Engineer: Our target is the phage tail assembly protein from Roseovarius sp. HI0049, possibly one domain of it, and the binder is a nanobody. These are the two chains.
Target sequence: MTKLKLEVPISHGGRTIRAVRIRRIPNRYIPKLCRAAEGDAFGFAEVAVALMTRLPEEVVGEFDAADFKRLALMLDRAIPKKLTTR
Starting binder sequence: QVQLQESGGGLVQAGGSLRLSCAASGSIDSILAMGWYRQAPGKQRELVAVILGGSTLYADSVKGRFTISRDNAKNTVYLQMDSLRPEDTAVYYCNALDEEDFGESYWGQGTQVTVSS

Predicted structure:
Amino acid sequence: MTKLKLEVPISHGGRTIRAVRIRRIPNRYIPKLCRAAEGDAFGFAEVAVALMTRLPEEVVGEFDAADFKRLALMLDRAIPKKLTTR
Amino acid sequence: QVQLQESGGGLVQAGGSLRLSCAASGSIDSILAMGWYRQAPGKQRELVAVILGGSTLYADSVKGRFTISRDNAKNTVYLQMDSLRPEDTAVYYCNALDEEDFGESYWGQGTQVTVSS
Repeated sequence: MTKLKLEVPISHGGRTIRAVRIRRIPNRYIPKLCRAAEGDAFGFAEVAVALMTRLPEEVVGEFDAADFKRLALMLDRAIPKKLTTR
Repeated sequence: QVQLQESGGGLVQAGGSLRLSCAASGSIDSILAMGWYRQAPGKQRELVAVILGGSTLYADSVKGRFTISRDNAKNTVYLQMDSLRPEDTAVYYCNALDEEDFGESYWGQGTQVTVSS
């Protein structure tokens, strides 16, 4: 289990988030990821990062751009290589 | 700042193949994620495929017939379309997420694909 320290800590619900855990995405969430992809590439990436870190999408939306980029570049380790809409 | 130009569309008979390209230009270092979407007359735009890193996602309707790929050296993403059907007739749009501007994604102007029976 990989832990990534944020360069820019964020606040959510009165708590400061300074690091996130990198997890694989459980199969039960693949349909949600597919629905996000129906909109555009950003929706796909944002929801994928939220699922990989187990954080709400609104929290992921508050990440510093550099931190989001580092997380997004890890997505190919968290997402199955080939997916099909369900 | 980022401009997307699709190419490779055209008229083809059913069972044929086409390869679409989407080239990104402007003040862009790299494309983080890329998707192909299509819109047929009278229908809503629908997902065809998305690529992010080494991971791909396909609409069920194109699985096994279409392949999305990218060439990082050229900032270009491709859609290889095989075993084309009349139902694949649509304007195909690329959509890209820039590594440096995560607040928005960018859309190309579209390229027409027409599959005759």
How does the starting design sit?

Analyst: Its CDR2 lies along a target strand, where Thr56 and Tyr58 trade backbone hydrogen bonds with Lys81, Leu83 and Thr85. Beside that strand, Val50, Leu52 and Leu57 of the binder meet a greasy patch that includes the target's Cys34, Phe44 and Leu75. CDR3 covers another stretch: Leu97 and Phe102 rest against Phe42, while Glu99 and Glu100 form salt bridges with Lys69. Numbers simply count along each chain, not by an antibody scheme. The poses and binding effects we discuss, plausible as they may be, are all computed, not measured.

Engineer: The starting design is the reference, then. The first candidate pairs p.Ala33Phe in CDR1 with p.Ser55Asp in CDR2. In which direction do they push binding?

Analyst: Sharply downward, by prediction. In the reference, Ala33 grazes the target's Ala41, and Ser55 lies near Leu75, Asp76, Ile79, Pro80 and Lys81. With both swaps the model can't settle on a reliable complex. Asp55 may suffer from charge repulsion near the target's Asp76, but the pair can't be separated. The reference stays.

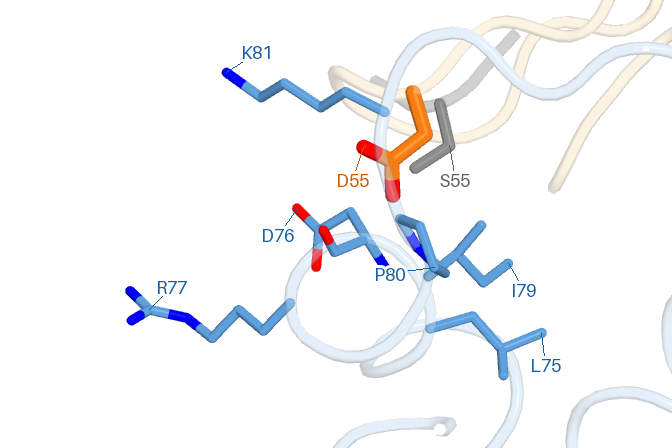
Close-up of p.Ser55Asp near target residues Leu75, Asp76, Arg77, Ile79, Pro80 and Lys81, with the old side chain gray, the new one orange and the target blue. Throughout, dashed lines are the polar contacts of just the one model drawn; the text follows the consensus of the predictions, so the two can differ.

Engineer: Next is p.Gly103Leu alone, in CDR3. If the binder carried it, would its binding get stronger?

Analyst: No, it is predicted to weaken. Gly103 has no steady contact with the target, and Leu103 only brushes Phe42. Meanwhile, the Thr56 side chain's bond to the Lys81 backbone disappears, as do Tyr58's backbone bonds with Leu83 and Thr85. Why a CDR3 swap should disturb CDR2 isn't clear from the contacts. The reference is unchanged.

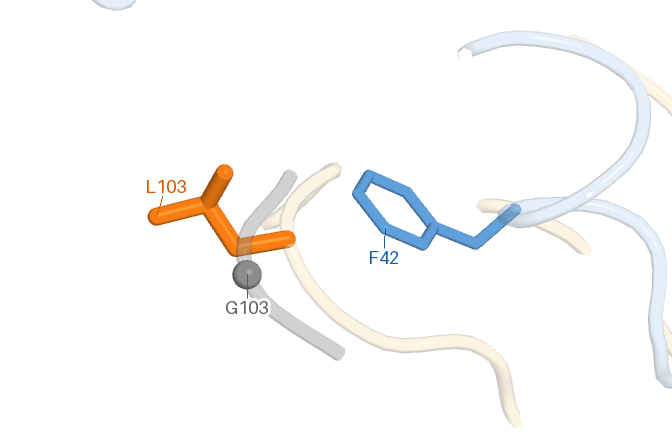
Close-up of p.Gly103Leu near the target's Phe42.

Engineer: Now two CDR2 swaps together, p.Leu52Phe and p.Leu57Ile. Keep or toss, binding-wise?

Analyst: Toss; the predicted binding worsens. Phe52 keeps Phe44 and Leu75 but exchanges Ala45 for Ile79. Ile57 keeps Leu83 and exchanges Cys34 for Ala37 and Phe44. Ser55 gains contacts with Pro80 and Lys81, yet Val50 loses Phe44 and Ser105 loses its hydrogen bond to Asp40. Perhaps the reshaped side chains fill the patch less well. The reference holds, and neither swap can be blamed alone.

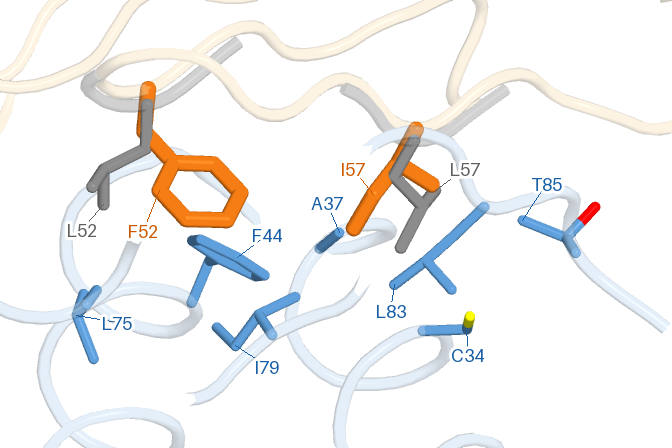
Close-up of p.Leu57Ile and p.Leu52Phe near target residues Cys34, Ala37, Phe44, Leu75, Ile79, Leu83 and Thr85.

Engineer: The next candidate joins p.Leu32Thr in CDR1 to p.Leu57Phe in CDR2. Does it leave the affinity intact?

Analyst: No, the predicted affinity drops a long way. Leu32 rests on the target's Ala72 and Leu73, and Leu57 on Cys34 and Leu83. With the pair swapped, no trustworthy pose emerges. Thr32 is smaller and more polar, which may suit that greasy contact poorly, while Phe57 is bulkier; their shares remain unknown. We keep the reference.

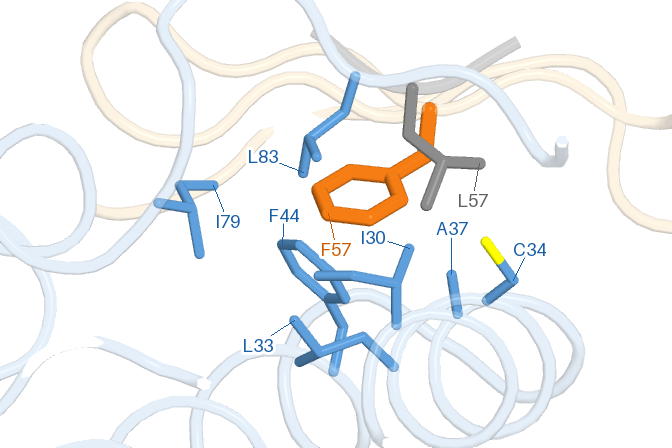
Close-up of p.Leu57Phe near target residues Ile30, Leu33, Cys34, Ala37, Phe44, Ile79 and Leu83.

Engineer: What about p.Val50Asp with p.Ser55Tyr, both in CDR2? Which way does binding go?

Analyst: Steeply downward, according to the model, which again finds no dependable complex. Val50 normally meets the target's Phe44, and Ser55 sits near Asp76 and the loop after it. A likely factor is the negative charge of Asp50 facing an aromatic, greasy residue, though the much larger Tyr55 could contribute too. Neither is carried forward.

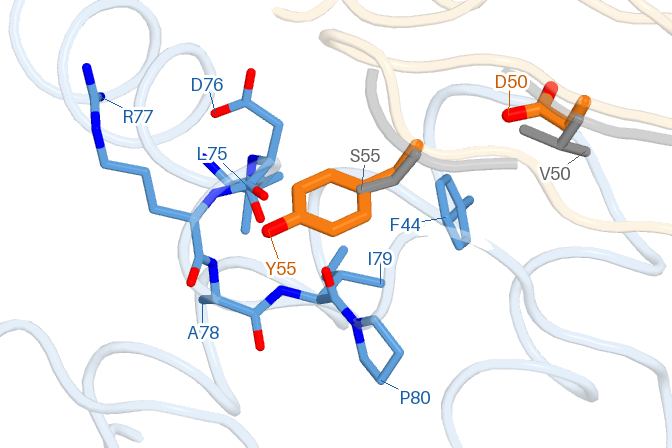
Close-up of p.Ser55Tyr and p.Val50Asp, laid onto the earlier design's pose, near target residues Phe44, Leu75, Asp76, Arg77, Ala78, Ile79 and Pro80.

Engineer: Then p.Val50Arg by itself. Would it make binding stronger?

Analyst: No, binding is predicted to weaken greatly. Here the effect belongs to position 50 alone: the Val50 contact with Phe44 gives way to a complex the model can't place. Arg50 is long and charged, so it probably pays a price for sitting against a greasy surface. Val50 stays in the reference.

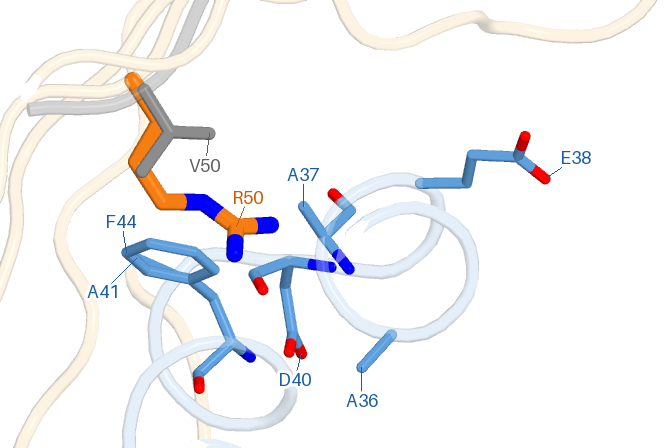
Close-up of p.Val50Arg, laid onto the earlier design's pose, near target residues Ala36, Ala37, Glu38, Asp40, Ala41 and Phe44.

Engineer: Another single swap, p.Ser55Pro in CDR2. Keep or toss?

Analyst: Toss, since the model expects worse binding. Ser55 has only light contacts with Leu75, Asp76, Ile79, Pro80 and Lys81, but with Pro55 the pose is no longer reliable. Proline stiffens the backbone and removes the serine hydroxyl, either of which might hurt beside the paired strand. The reference remains as it was.

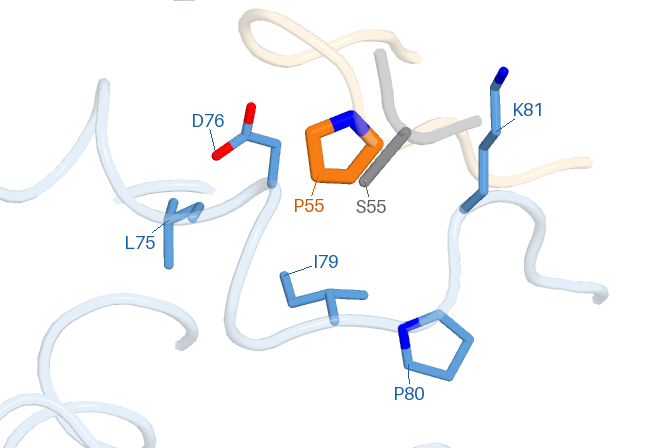
Close-up of p.Ser55Pro near target residues Leu75, Asp76, Ile79, Pro80 and Lys81.

Engineer: Back to position 33, with p.Ala33Ile in CDR1 and p.Tyr58Val in CDR2. Does the affinity stay intact?

Analyst: No, the predicted affinity actually increases. Ala33 merely grazes Ala41, whereas Ile33 rests firmly against Ala41, Phe44 and Ala45. Val58 keeps both backbone bonds, to Leu83 and Thr85. Ser55 also gains hydrogen bonds to Asp76, while Leu52 trades Phe44 and Ala45 for Asp76. The extra greasy contact at 33 plausibly helps, but the gain belongs to the pair. Both swaps enter the reference.

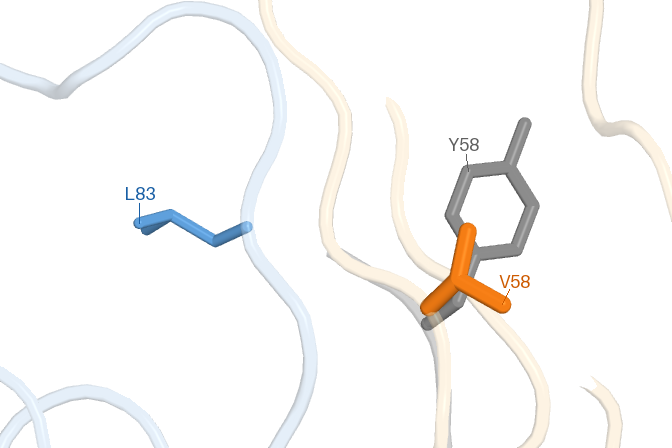
Close-up of p.Tyr58Val near the target's Leu83.

Engineer: On that new reference, p.Phe102Leu in CDR3. In which direction does it push binding?

Analyst: Upward, in the model's estimate. Phe102 touches Phe68, Lys69 and Ala72 on the target; Leu102 keeps the first two and gives up Ala72. Fewer contacts don't explain a gain, although the smaller side chain may simply fit more comfortably. This swap stands alone, so the improvement is its own, and Leu102 joins the reference.

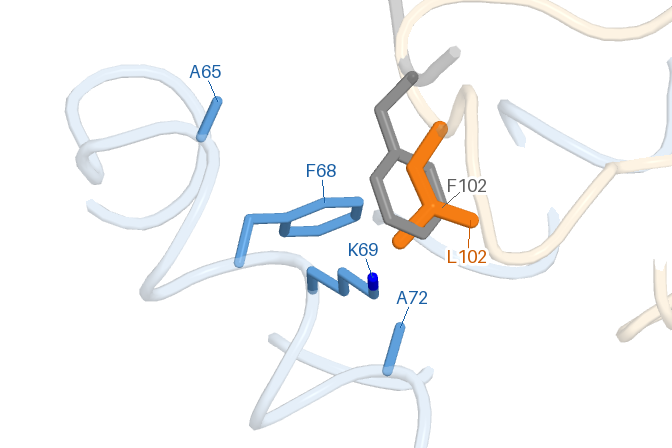
Close-up of p.Phe102Leu near target residues Ala65, Phe68, Lys69 and Ala72.

Engineer: Two more in CDR2: p.Gly54Leu and p.Val58Gln. Would binding get stronger?

Analyst: No, it is predicted to stay about the same. Leu54 keeps the backbone bond to Asp76, and Gln58 keeps the pair with Leu83 and Thr85. Thr56 gains a side-chain bond to the Lys81 backbone, while Ser55 and Leu57 lose some contacts nearby. Bonds made by the backbone can survive a change of side chain, which may be why little shifts. The reference isn't replaced.

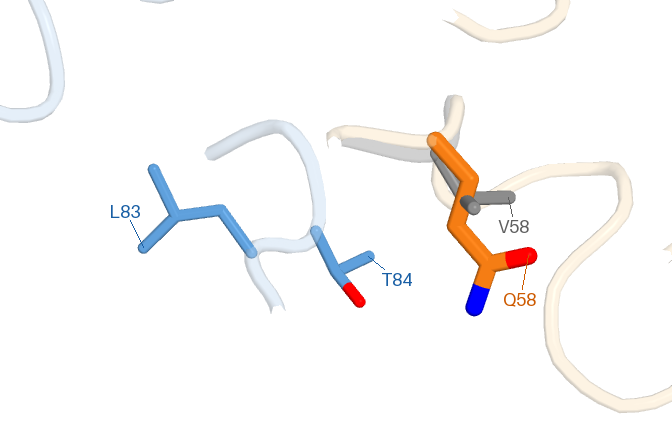
Close-up of p.Val58Gln near the target's Leu83 and Thr84.

Engineer: In CDR3, p.Leu97Val comes with p.Ser105Val. Keep or toss?

Analyst: Toss; predicted binding falls severely. Leu97 rests on the target's Ala41 and Phe42, and Ser105 lies close to Asp40, Ala41 and Phe42. The variant yields no pose worth trusting. Val97 is shorter and Val105 lacks a hydroxyl, so either might cost something, and the test can't divide the loss. The reference is untouched.

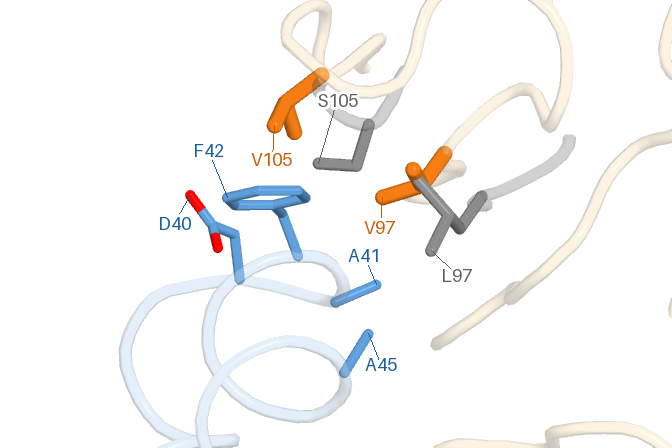
Close-up of p.Leu97Val and p.Ser105Val near target residues Asp40, Ala41, Phe42 and Ala45.

Engineer: Next, p.Gly54Asn in CDR2 and p.Gly103Arg in CDR3. Is affinity left intact?

Analyst: Yes, it is essentially intact by prediction. Asn54 retains the backbone bond to Asp76, and Arg103 brushes Phe42 much as Gly103 does. With the listed contacts unchanged, a flat result is unsurprising. The reference keeps both glycines.

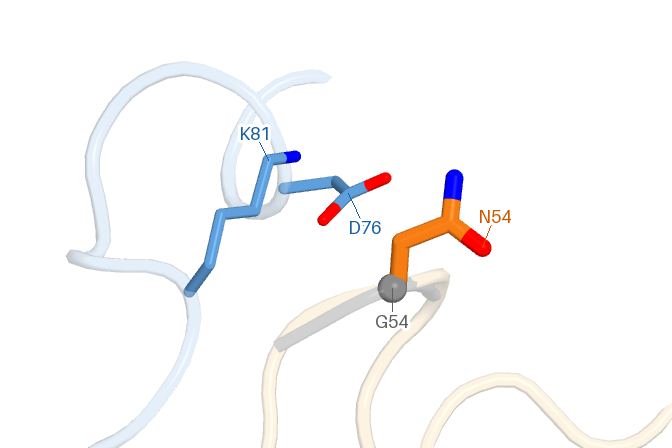
Close-up of p.Gly54Asn near the target's Asp76 and Lys81.

Engineer: Now p.Ala59Pro alone, at the end of CDR2. Which way?

Analyst: Far downward, the model predicts. Ala59 sits lightly by Thr84 and Thr85, while Pro59 shifts to a light touch on Cys34. Around it, Leu57 loses Thr84 and Thr85, and Asp60 loses its packing on Thr84; a new Tyr37 contact with Asp40 doesn't compensate. Proline's rigid backbone probably disturbs this strand-pairing stretch. Ala59 stays.

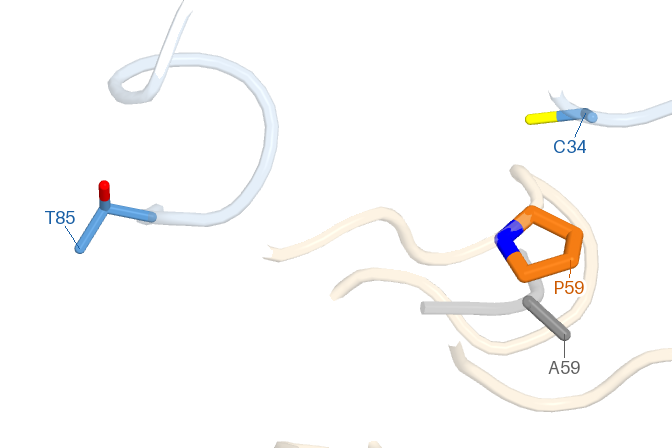
Close-up of p.Ala59Pro near the target's Cys34 and Thr85.

Engineer: Then p.Ser55Ala together with p.Leu57Met. Would they strengthen binding?

Analyst: No, a large weakening is predicted. Ser55 hydrogen-bonds to Asp76 and to the Ile79 backbone; Ala55 can't make those side-chain bonds. Met57 holds Cys34 and gains Phe44 but loses Leu83, Thr84 and Thr85, and Val58's backbone bonds vanish as well. The lost hydroxyl is a reasonable suspect, not a proven one, because the swaps come together. The reference stands.

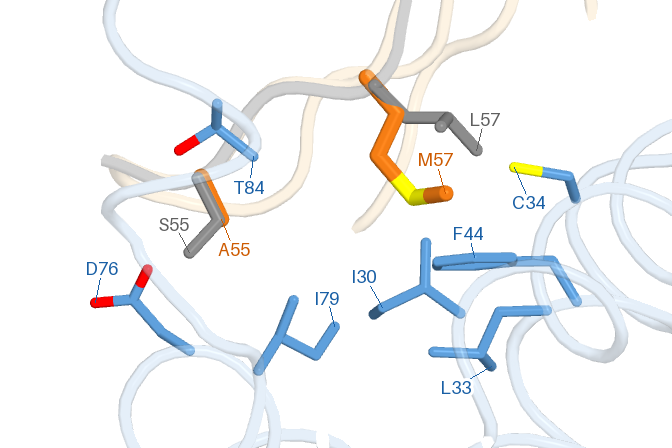
Close-up of p.Leu57Met and p.Ser55Ala near target residues Ile30, Leu33, Cys34, Phe44, Asp76, Ile79 and Thr84.

Engineer: Two tyrosines next, p.Leu57Tyr and p.Ser105Tyr. Keep or toss?

Analyst: Toss, with much poorer binding expected. Leu57 touches Cys34, Leu83, Thr84 and Thr85, and Ser105 lies by Asp40, Ala41 and Phe42. The tyrosine pair leaves the model without a convincing complex. Both side chains are much bulkier than those they replace, so crowding is possible at either site. Nothing carries over.

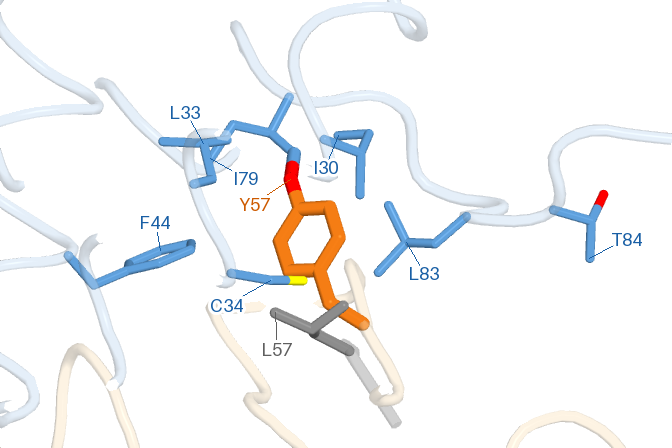
Close-up of p.Leu57Tyr near target residues Ile30, Leu33, Cys34, Phe44, Ile79, Leu83 and Thr84.

Engineer: Here p.Leu57Met returns, now with p.Leu102Phe. Does the affinity hold?

Analyst: No, it drops heavily in the prediction. Phe102 regains Ala72, but Met57 leaves Leu83, Thr84 and Thr85 for Leu33 and Phe44. Ser55 loses its side-chain bond to Asp76, and Asp60 its contact with Thr84. Losing grip beside the strand may outweigh the contact regained in CDR3, though the two swaps aren't separated. The reference keeps both leucines.

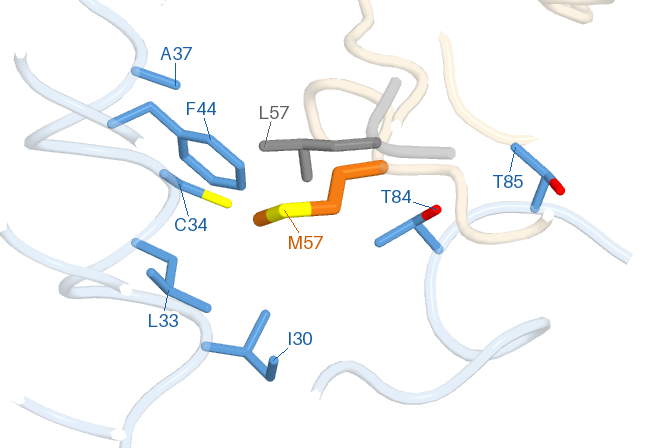
Close-up of p.Leu57Met near target residues Ile30, Leu33, Cys34, Ala37, Phe44, Thr84 and Thr85.

Engineer: And p.Gly53Arg in CDR2 with p.Glu104Lys in CDR3. In which direction do they push binding?

Analyst: Upward, as predicted. Gly53 only grazes Asp76, whereas Arg53 forms a backbone hydrogen bond to it. Lys104 lies lightly by Phe42, just as Glu104 does, and Leu52 regains Phe44. A positive charge near Asp76 may help, but the credit is shared. Both swaps enter the reference.

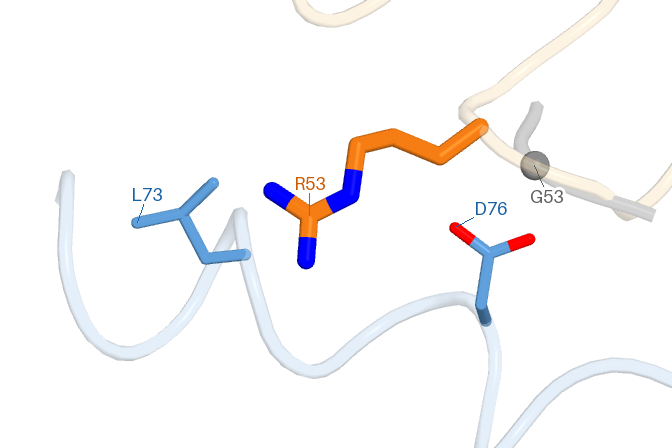
Close-up of p.Gly53Arg near the target's Leu73 and Asp76.

Engineer: Where does that leave us?

Analyst: That was the last candidate, so this reference is the overall best. It is predicted to bind far better than the starting design, and it carries Ile33, Arg53, Val58, Leu102 and Lys104.
Final binder sequence: QVQLQESGGGLVQAGGSLRLSCAASGSIDSILIMGWYRQAPGKQRELVAVILRGSTLVADSVKGRFTISRDNAKNTVYLQMDSLRPEDTAVYYCNALDEEDLGKSYWGQGTQVTVSS

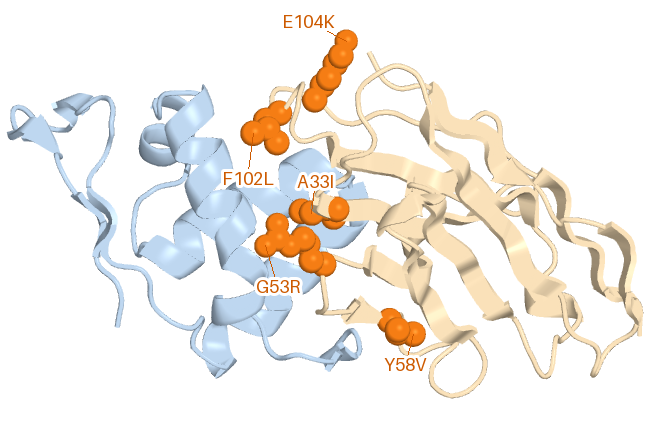
The whole final complex, target pale blue and binder pale orange, with the side chains that differ from the start as orange spheres.

Engineer: So what does this target want from a binder?

Analyst: The predictions favor a CDR2 that pairs with the strand around Leu83, flanked by greasy side chains. Position 50 wants a small, uncharged one against Phe44: Arg50 fails alone, and Asp50 fails in a pair. Leu57 is best left alone, since Ile, Phe, Met and Tyr all come out worse, though always alongside another swap. Position 58 tolerates change while its backbone bonds persist. Proline is best avoided at 55 and 59. Ser55 looks valuable beside Asp76, as every replacement loses, but only Pro55 is tested alone.

In CDR1, Leu32 and Ile33 offer greasy contact, with Ile33's benefit tied to its partner. In CDR3, Leu102 is favored over Phe102, and Leu97 and Ser105 seem worth keeping, with the doubt that paired swaps leave. Arg53 and Lys104 are favored together, while Glu99 opposite Lys69 is sensible chemistry that no candidate tests.